User: What surface does this antibody Fv cover on its target, a bacterial DUF5679 domain-containing protein?

Target: MIKKILAPVQAWILLQGKCVGCGRNLSGAKKVEISGSLQKVICRCSRIYVFDKRRGRYHRATFEEAGYGKN

Starting design: VH: QVQLVESGGGVVQPGRSLRLSCAASGFTFSDYTMHWVRQAPGKGLEWVAIISADGSYKYYADSVKGRFTISRDNSKNTLHLQMNSLRAEDTAIYYCARQLKDDDPYLIFGTIAVWGQGTTVTVSS VL: QSVLTQPPSVSEAPRQRVTISCSGSSSDIEDVSINWYQQFPGKAPKLLIYYDDQRPSGVSDRFSGSKSGTSASLAISGLQSEDEAYYYCAANLPLLLRHVFGGGTKLTVL

The two are predicted to dock like this:
């Protein structure tokens, strides 16, 4: 129940350019260029996002995009 | 009451192997990312390894990579550290540690919060 | 290798305030959160501060954390003899797939 309600709120928070965990603005977060117009964006709370500079939008990094590999 | 109890420490010769265990109680073990942290005699804390709650992701300090393996058995509430090719510089107290719980499944590296009392490993000839 | 630098020792009189610094070798430290741990001799570390300035329940408000630029600080007010311990800063470094601890600071209460 709570997760189902929180998913739309998290999407809305991310559309505002904020971290879904700590609420900080992602515009001030550490950025690392990846490929094309994409940047990896690392919040101070350790959550990782991808910013598409052409679309002006964030998405939550997949584990592969974040650089996490299964061991 | 939350408890982490390490065991399996001892005195071994260089090049030998040792397996540490950590028994967890008082919380839902499978919900928590776990760590090993060590402290050489008279020295500071050194992070050793992390394992995600379901065991799918494991990472190691460069000083132990390739020699140590972290693992967990969620059905027995135990964390393990297999230590191979031991060296004198591996001599330390080894702490089992629990990360703060986070409801976000994509957060791997969070705050180390609860610590056991440690088990001592001595590597000497 | 430690990325976090702490003074080896600090001292201050009872009932006074002391700060313990934690600095990085680069500006990357300002982009991460700093945790602080207290360790008495022969005992396990205890979490005092996380996310730069958050206290877990059960930690006295005499302990506070802050961060400015590339330096973080732990402040202890109203110093008591039982505050003599080692204090470690630490950082979560998800880009480097590791955690790191500072070298530790011994606090002496004179």
């Amino acid at each position: 129940m709570i997760k189902k309600i929180l998913a739309p709120v998290q999407a809305w928070i991310l559309l505002q350019g904020k971290c879904v965990g700590c609420g900080r603005n992602l515009s001030g977060a550490k950025k690392v260029e990846i490929s094309g117009s994409l940047q990896k964006v690392i919040c101070r709370c350790s959550r990782i996002y991808v910013f598409d500079k052409r679309r002006g939008r964030y998405h939550r990094a997949t584990f592969e995009e974040a650089g996490y590999g299964k061991n | 009451q939350v408890q982490l109890v390490e065991s399996g420490g001892g005195v071994v010769q260089p090049g030998r192997s040792l397996r540490l265990s950590c028994a967890a109680s008082g919380f839902t073990f499978s919900d928590y990312t776990m760590h090993w942290v060590r402290q050489a005699p008279g020295k500071g804390l050194e992070w050793v390894a992390i394992i995600s709650a379901d065991g799918s992701y494991k990472y190691y300090a460069d000083s132990v990579k390739g020699r140590f393996t972290i693992s967990r058995d969620n059905s027995k509430n135990t964390l393990h550290l297999q230590m191979n090719s031991l060296r004198a510089e591996d001599t330390a107290i080894y702490y089992c540690a629990r990360q703060l719980k986070d409801d976000d499944p994509y957060l791997i590296f969070g705050t180390i919060a609860v610590w056991g009392q440690g088990t001592t490993v001595t590597v000497s000839s | 290798q430690s990325v976090l630098t702490q003074p080896p020792s600090v001292s201050e009189a009872p009932r006074q305030r002391v700060t313990i610094s934690c600095s990085g070798s680069s500006s990357d430290i300002e982009d991460v959160s700093i945790n602080w741990y207290q360790q008495f001799p022969g005992k396990a570390p205890k979490l005092l501060i996380y996310y730069d300035d958050q206290r877990p329940s059960g930690v006295s408000d005499r302990f506070s954390g802050s961060k400015s630029g590339t330096s973080a600080s732990l402040a202890i007010s109203g110093l008591q003899s039982e505050d003599e311990a080692y204090y470690y800063c630490a950082a979560n470094l998800p880009l480097l797939l590791r955690h790191v601890f500072g070298g530790g600071t011994k606090l002496t209460v004179l």

Advisor: The modelled site spans strands, loops and a helix, including target residues R44 to I48, R60, F63 and the tail from G67 to N71. All structures and effects on binding here are computed, not measured. HC and LC mark the binder's heavy and light chains, each numbered sequentially.

User: What does P to Y at position 94 of the LC do?

Advisor: The starting design has no reliable placement, so this CDR-L3 proline has no assignable partners. Predicted affinity decreases. The variant's placement is also uncertain, leaving the cause unclear.

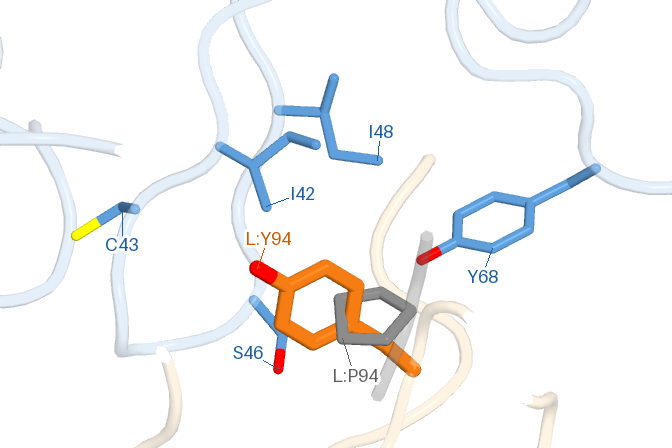
LC P to Y at position 94 near target S46 and Y68, with the old side chain gray, the new one orange and target residues blue. Here and below, any dashes link polar atoms that lie close in one sampled model; the text goes by what most predictions agree on, which may be fewer bonds.

User: And F to V at position 109 of the HC?

Advisor: What this CDR-H3 residue touches is likewise unknown. The change is predicted to weaken binding, with no dependable structure to explain why. The starting design remains the incumbent.

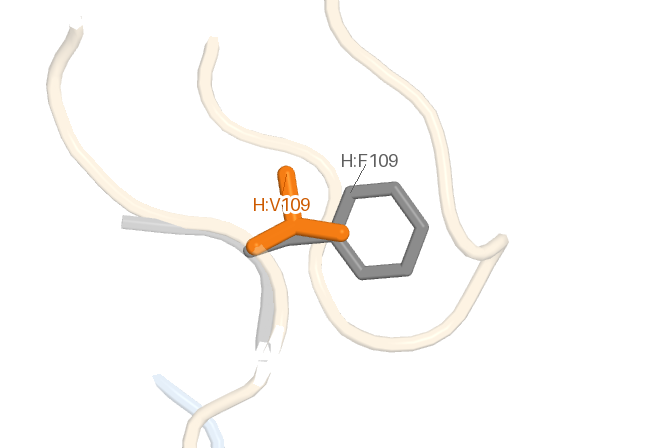
HC F to V at position 109, with the old binder laid onto the new pose and no target residue close enough to draw.

User: What about S to G at position 56 with Y to R at position 57, both in the HC?

Advisor: Neither CDR-H2 residue has established contacts beforehand. The pair is predicted to improve binding, making this the incumbent. The binder now settles on the target: HC G56 forms a backbone-to-backbone hydrogen bond with target N71, while HC R57 lies against target F63, Y68 and K70 and hydrogen-bonds to the Y68 backbone. Glycine's flexibility and arginine's reach may both suit this tail, but their effects cannot be separated.

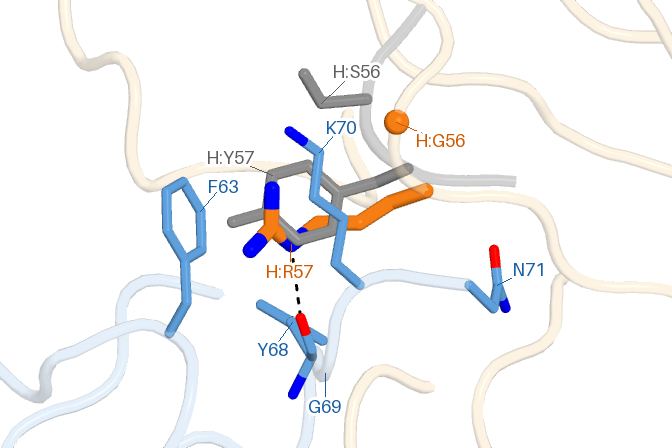
HC S to G at position 56 and Y to R at position 57, with target F63, Y68, K70 and N71.

User: How does Y to R at position 59 of the HC fare?

Advisor: This CDR-H2 tyrosine rests against target Y68. Arginine is expected to reduce affinity, and the complex becomes uncertain. It probably cannot replace the packing between two aromatic rings.

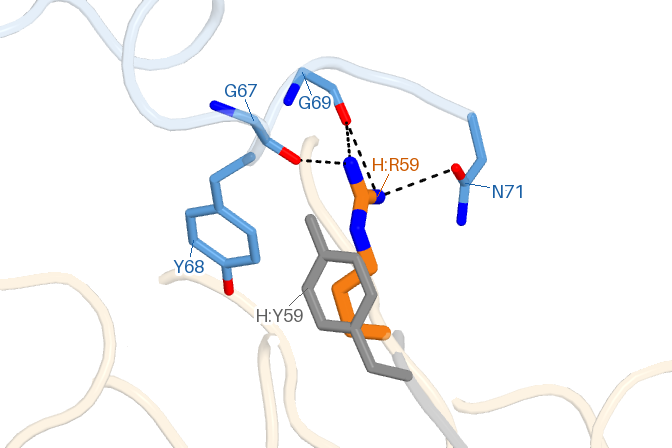
HC Y to R at position 59, beside target Y68 and G69.

User: Suppose D to E at position 104 of the HC comes with P to S at position 94 of the LC?

Advisor: HC D104, in CDR-H3, forms salt bridges with target R47 and R60, and LC P94 touches target S46. Predicted affinity decreases sharply, and no trustworthy arrangement emerges. Glutamate keeps the charge but may overshoot the arginines, while serine may loosen CDR-L3. Either could be responsible.

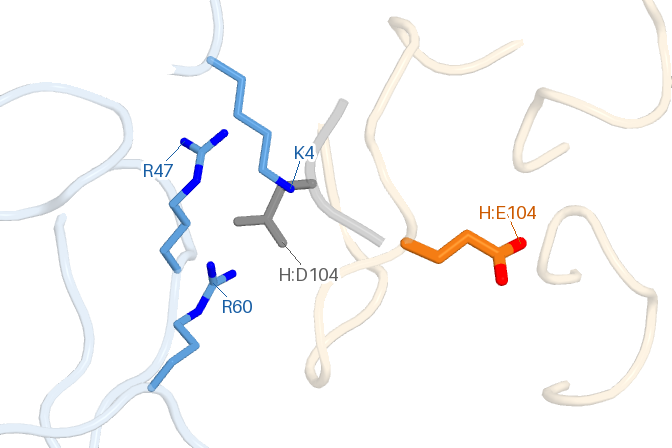
HC D to E at position 104, laid onto the earlier design's pose, with target R47 and R60.

User: What happens with F to I at position 109 of the HC?

Advisor: In the incumbent, HC F109 contacts target Y68, and its backbone hydrogen-bonds to target S46. Isoleucine is predicted to impair binding, and its contacts cannot be assigned. Since valine also lost ground, the position seems to prefer a ring to a branched aliphatic group.

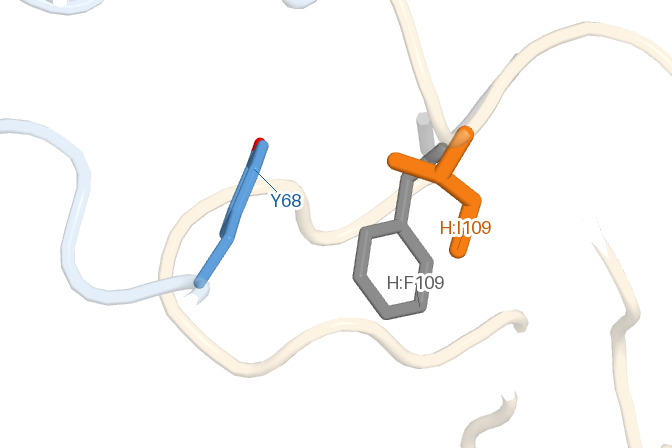
HC F to I at position 109, beside target Y68.

User: And L to R at position 107 of the HC?

Advisor: This CDR-H3 leucine sits against target S46 and R47. Predicted affinity is essentially unchanged, so the incumbent stays. Arginine still touches target R47 and adds a hydrogen bond to the target C45 backbone. That gain may be cancelled by repulsion from R47 and the loss of the bond between HC F109 and target S46.

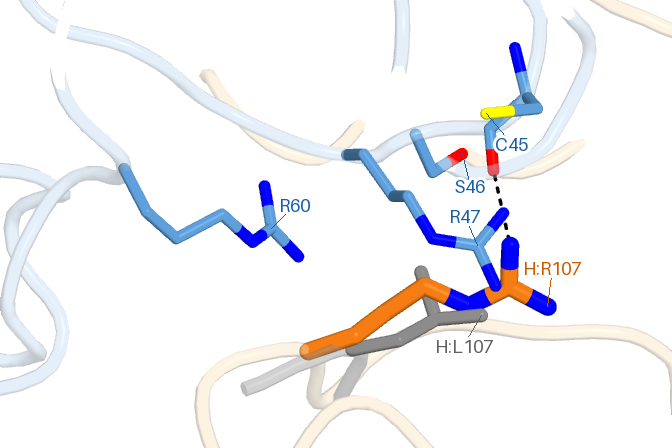
HC L to R at position 107, with target C45, S46 and R47.

User: What of D to N at position 104 of the HC plus P to E at position 94 of the LC?

Advisor: The aspartate pairs with target R47 and R60, and the proline meets target S46. This trial is predicted to diminish binding greatly, leaving the binder's placement unresolved. Asparagine removes a charge suited to the arginines, but both trials at HC position 104 also replace LC P94, so neither isolates the aspartate.

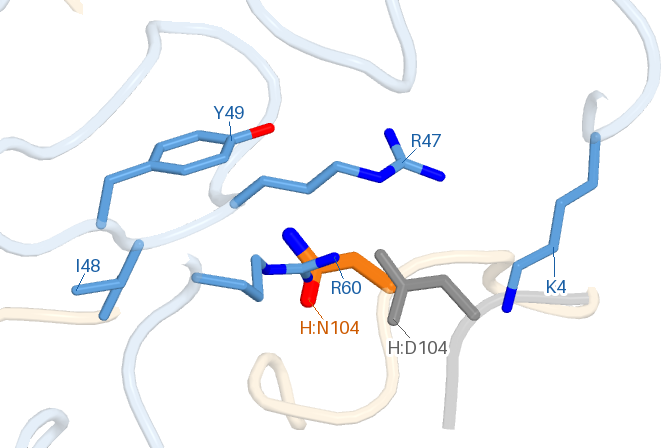
HC D to N at position 104, laid onto the earlier design's pose, with target R47 and R60.

User: Does K to L at position 58 of the HC matter?

Advisor: This CDR-H2 lysine hydrogen-bonds to target N71 through its backbone. Predicted affinity holds about level, and lysine is retained. Leucine preserves the bond, which needs no particular side chain, and also leans on N71, but HC R57 loses its packing against target Y68.

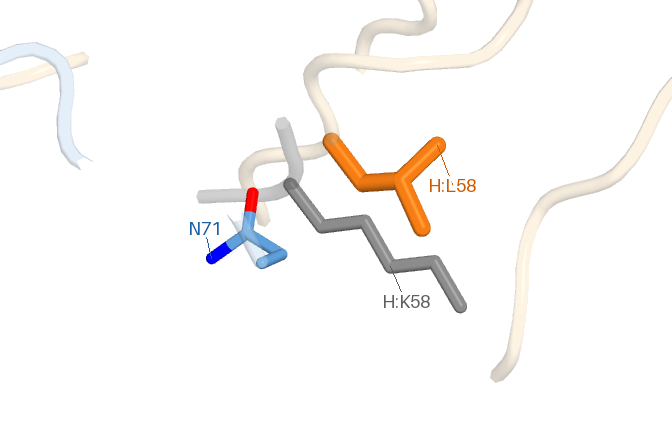
HC K to L at position 58, beside target N71.

User: How about R to Y at position 57 of the HC with S to A at position 33 of the LC?

Advisor: HC R57 engages target F63, Y68 and K70. LC S33, in CDR-L1, hydrogen-bonds to the target R44 backbone through both its backbone and its hydroxyl. Together the changes are predicted to weaken binding, and the docking becomes doubtful. Losing arginine's hold on the tail is a plausible cause, though alanine may contribute.

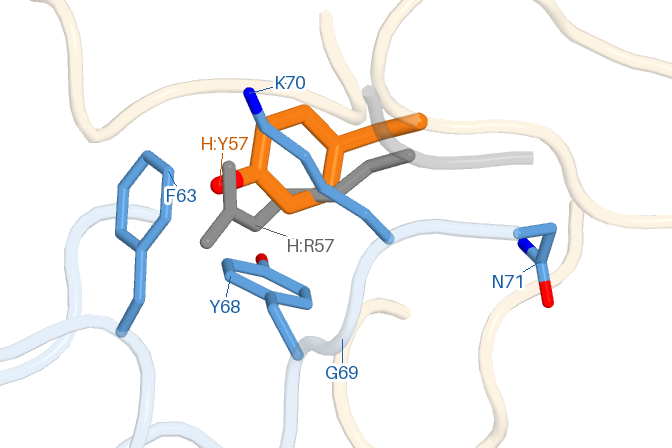
HC R to Y at position 57, with target F63, Y68 and K70.

User: What does I to F at position 108 of the HC do?

Advisor: This CDR-H3 isoleucine nestles against target F63 and Y68. Predicted affinity increases, and the variant becomes the incumbent. Phenylalanine keeps both partners, probably fitting their rings better. Elsewhere, HC R57 gains a salt bridge with target E64, and HC Y106 shifts from target F63 to A61.

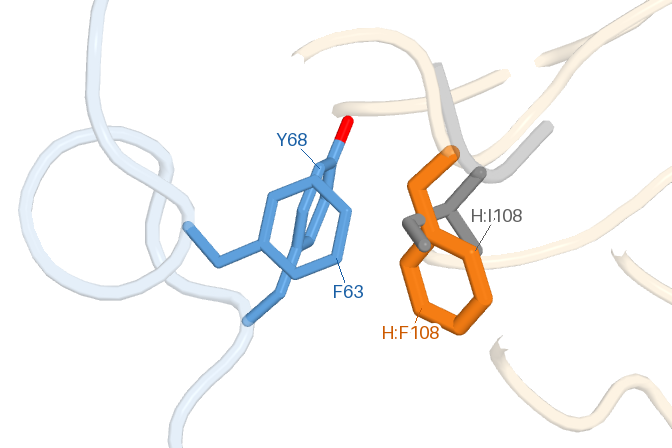
HC I to F at position 108, with target F63 and Y68.

User: And S to W at position 52 with R to V at position 57, both in the HC?

Advisor: HC S52, in CDR-H2, has no consistent target partner, whereas HC R57 reaches target F63, E64, Y68 and K70. The combination is expected to reduce affinity severely, and yields no credible binding geometry. Valine cannot form the salt bridge and tryptophan may crowd the loop, but their shares are unknown.

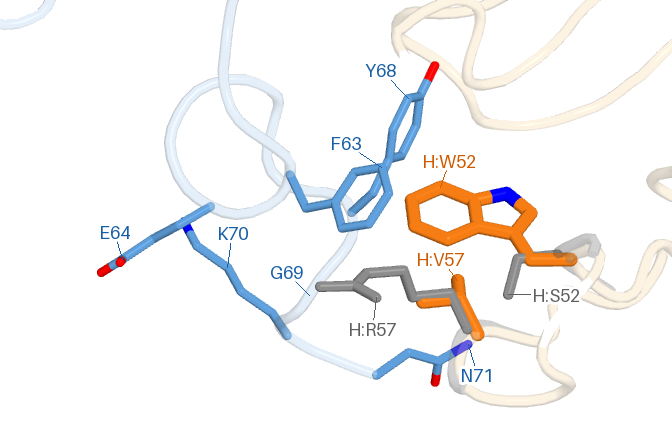
HC S to W at position 52 and R to V at position 57, with target F63, E64, Y68 and K70.

User: What about S to G at position 52 of the HC alone?

Advisor: The serine makes no lasting contact with the target. Glycine is predicted to impair binding. It makes none either, and although HC D104 gains packing against target R47, the contacts do not explain the decline.

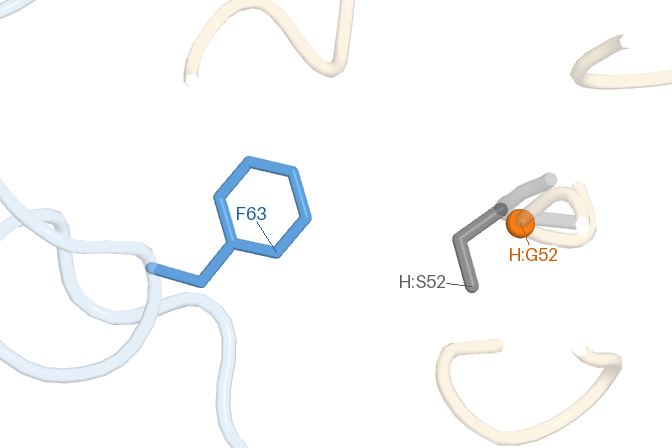
HC S to G at position 52, near target F63.

User: How does Y to L at position 51 of the LC fare?

Advisor: This CDR-L2 tyrosine touches target C45. Leucine is predicted to boost binding and is carried forward. It keeps that contact, while LC D52 loses a salt bridge with target R24. A smaller hydrophobic group may fit more comfortably, but the contacts alone do not account for the gain.

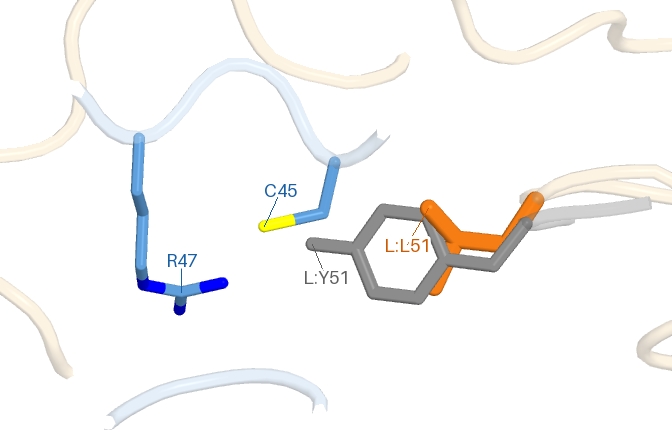
LC Y to L at position 51, with target C45 and R47.

User: And S to G at position 33 of the LC?

Advisor: Serine's backbone and hydroxyl both bond to the target R44 backbone. The change is expected to enhance affinity, giving a new incumbent. Glycine keeps only the backbone-to-backbone bond, and LC L51 now reaches target R44. Removing the side chain may allow a closer approach that outweighs the lost bond.

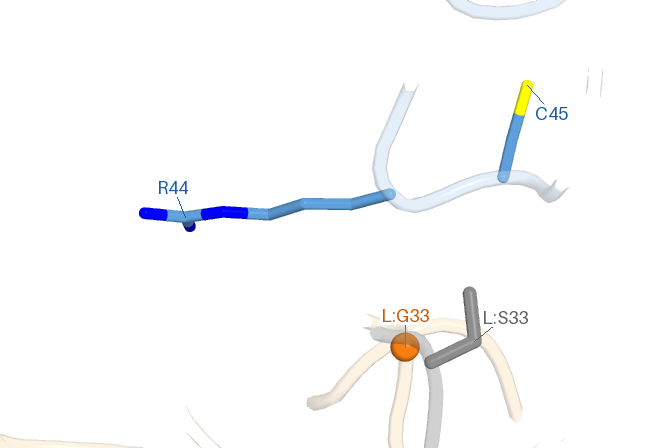
LC S to G at position 33, with target R44 and C45.

User: What follows from G to K at position 33 of the LC?

Advisor: Glycine meets target R44 backbone to backbone. With lysine, predicted affinity decreases steeply, and the binder can no longer be placed reliably. A long, positive side chain probably lacks room there and may repel the arginine.

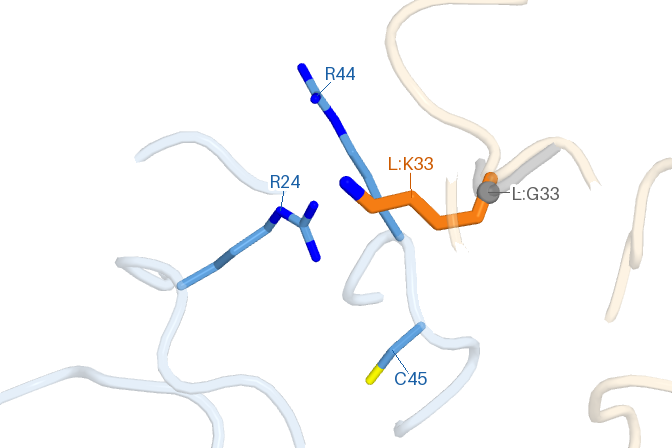
LC G to K at position 33, laid onto the earlier design's pose, with target R24, R44 and C45.

User: And K to R at position 101 of the HC?

Advisor: This CDR-H3 lysine has no persistent partner on the target. Predicted affinity stays about the same, so the incumbent stands. Arginine finds no partner either, which may explain the indifference, although LC D31 loses contact with target K30.

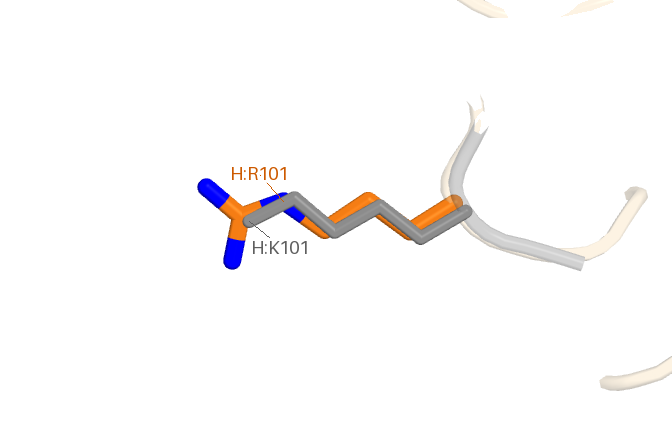
HC K to R at position 101, with no target residue close enough to draw.

User: Which design is best overall?

Advisor: It carries HC G56, R57 and F108 with LC L51 and G33. Together these changes are predicted to strengthen binding greatly over the start, and the interface is modelled with confidence.

Final design: VH: QVQLVESGGGVVQPGRSLRLSCAASGFTFSDYTMHWVRQAPGKGLEWVAIISADGGRKYYADSVKGRFTISRDNSKNTLHLQMNSLRAEDTAIYYCARQLKDDDPYLFFGTIAVWGQGTTVTVSS VL: QSVLTQPPSVSEAPRQRVTISCSGSSSDIEDVGINWYQQFPGKAPKLLIYLDDQRPSGVSDRFSGSKSGTSASLAISGLQSEDEAYYYCAANLPLLLRHVFGGGTKLTVL

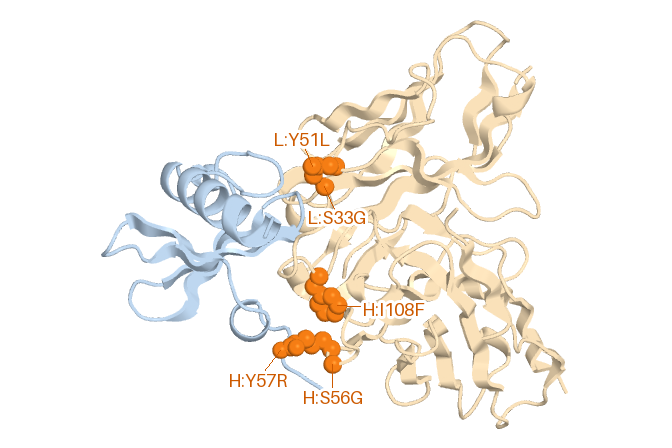
The whole final complex, with the target pale blue, the binder pale orange and side chains that differ from the start as orange spheres.

User: What does this target want from a binder?

Advisor: The predictions favor aromatic side chains around target F63 and Y68. HC F108 touches both, while HC Y59 and F109 meet Y68. Along the target's tail, they favor HC G56 and R57 as a pair, with arginine supplying packing, a hydrogen bond and a salt bridge to target E64.

Target R47 and R60 are met by acidic residues: HC D104 pairs with both and HC D102 with R47, though neither is tested alone. At target R44 and C45, the predictions favor less bulk, with glycine at LC position 33 and leucine at LC position 51. Every variant replacing LC P94, beside target S46, has lower predicted affinity, though only tyrosine is tried by itself.

They argue against lysine at LC position 33, glycine at HC position 52, and giving up the rings at HC positions 59 and 109.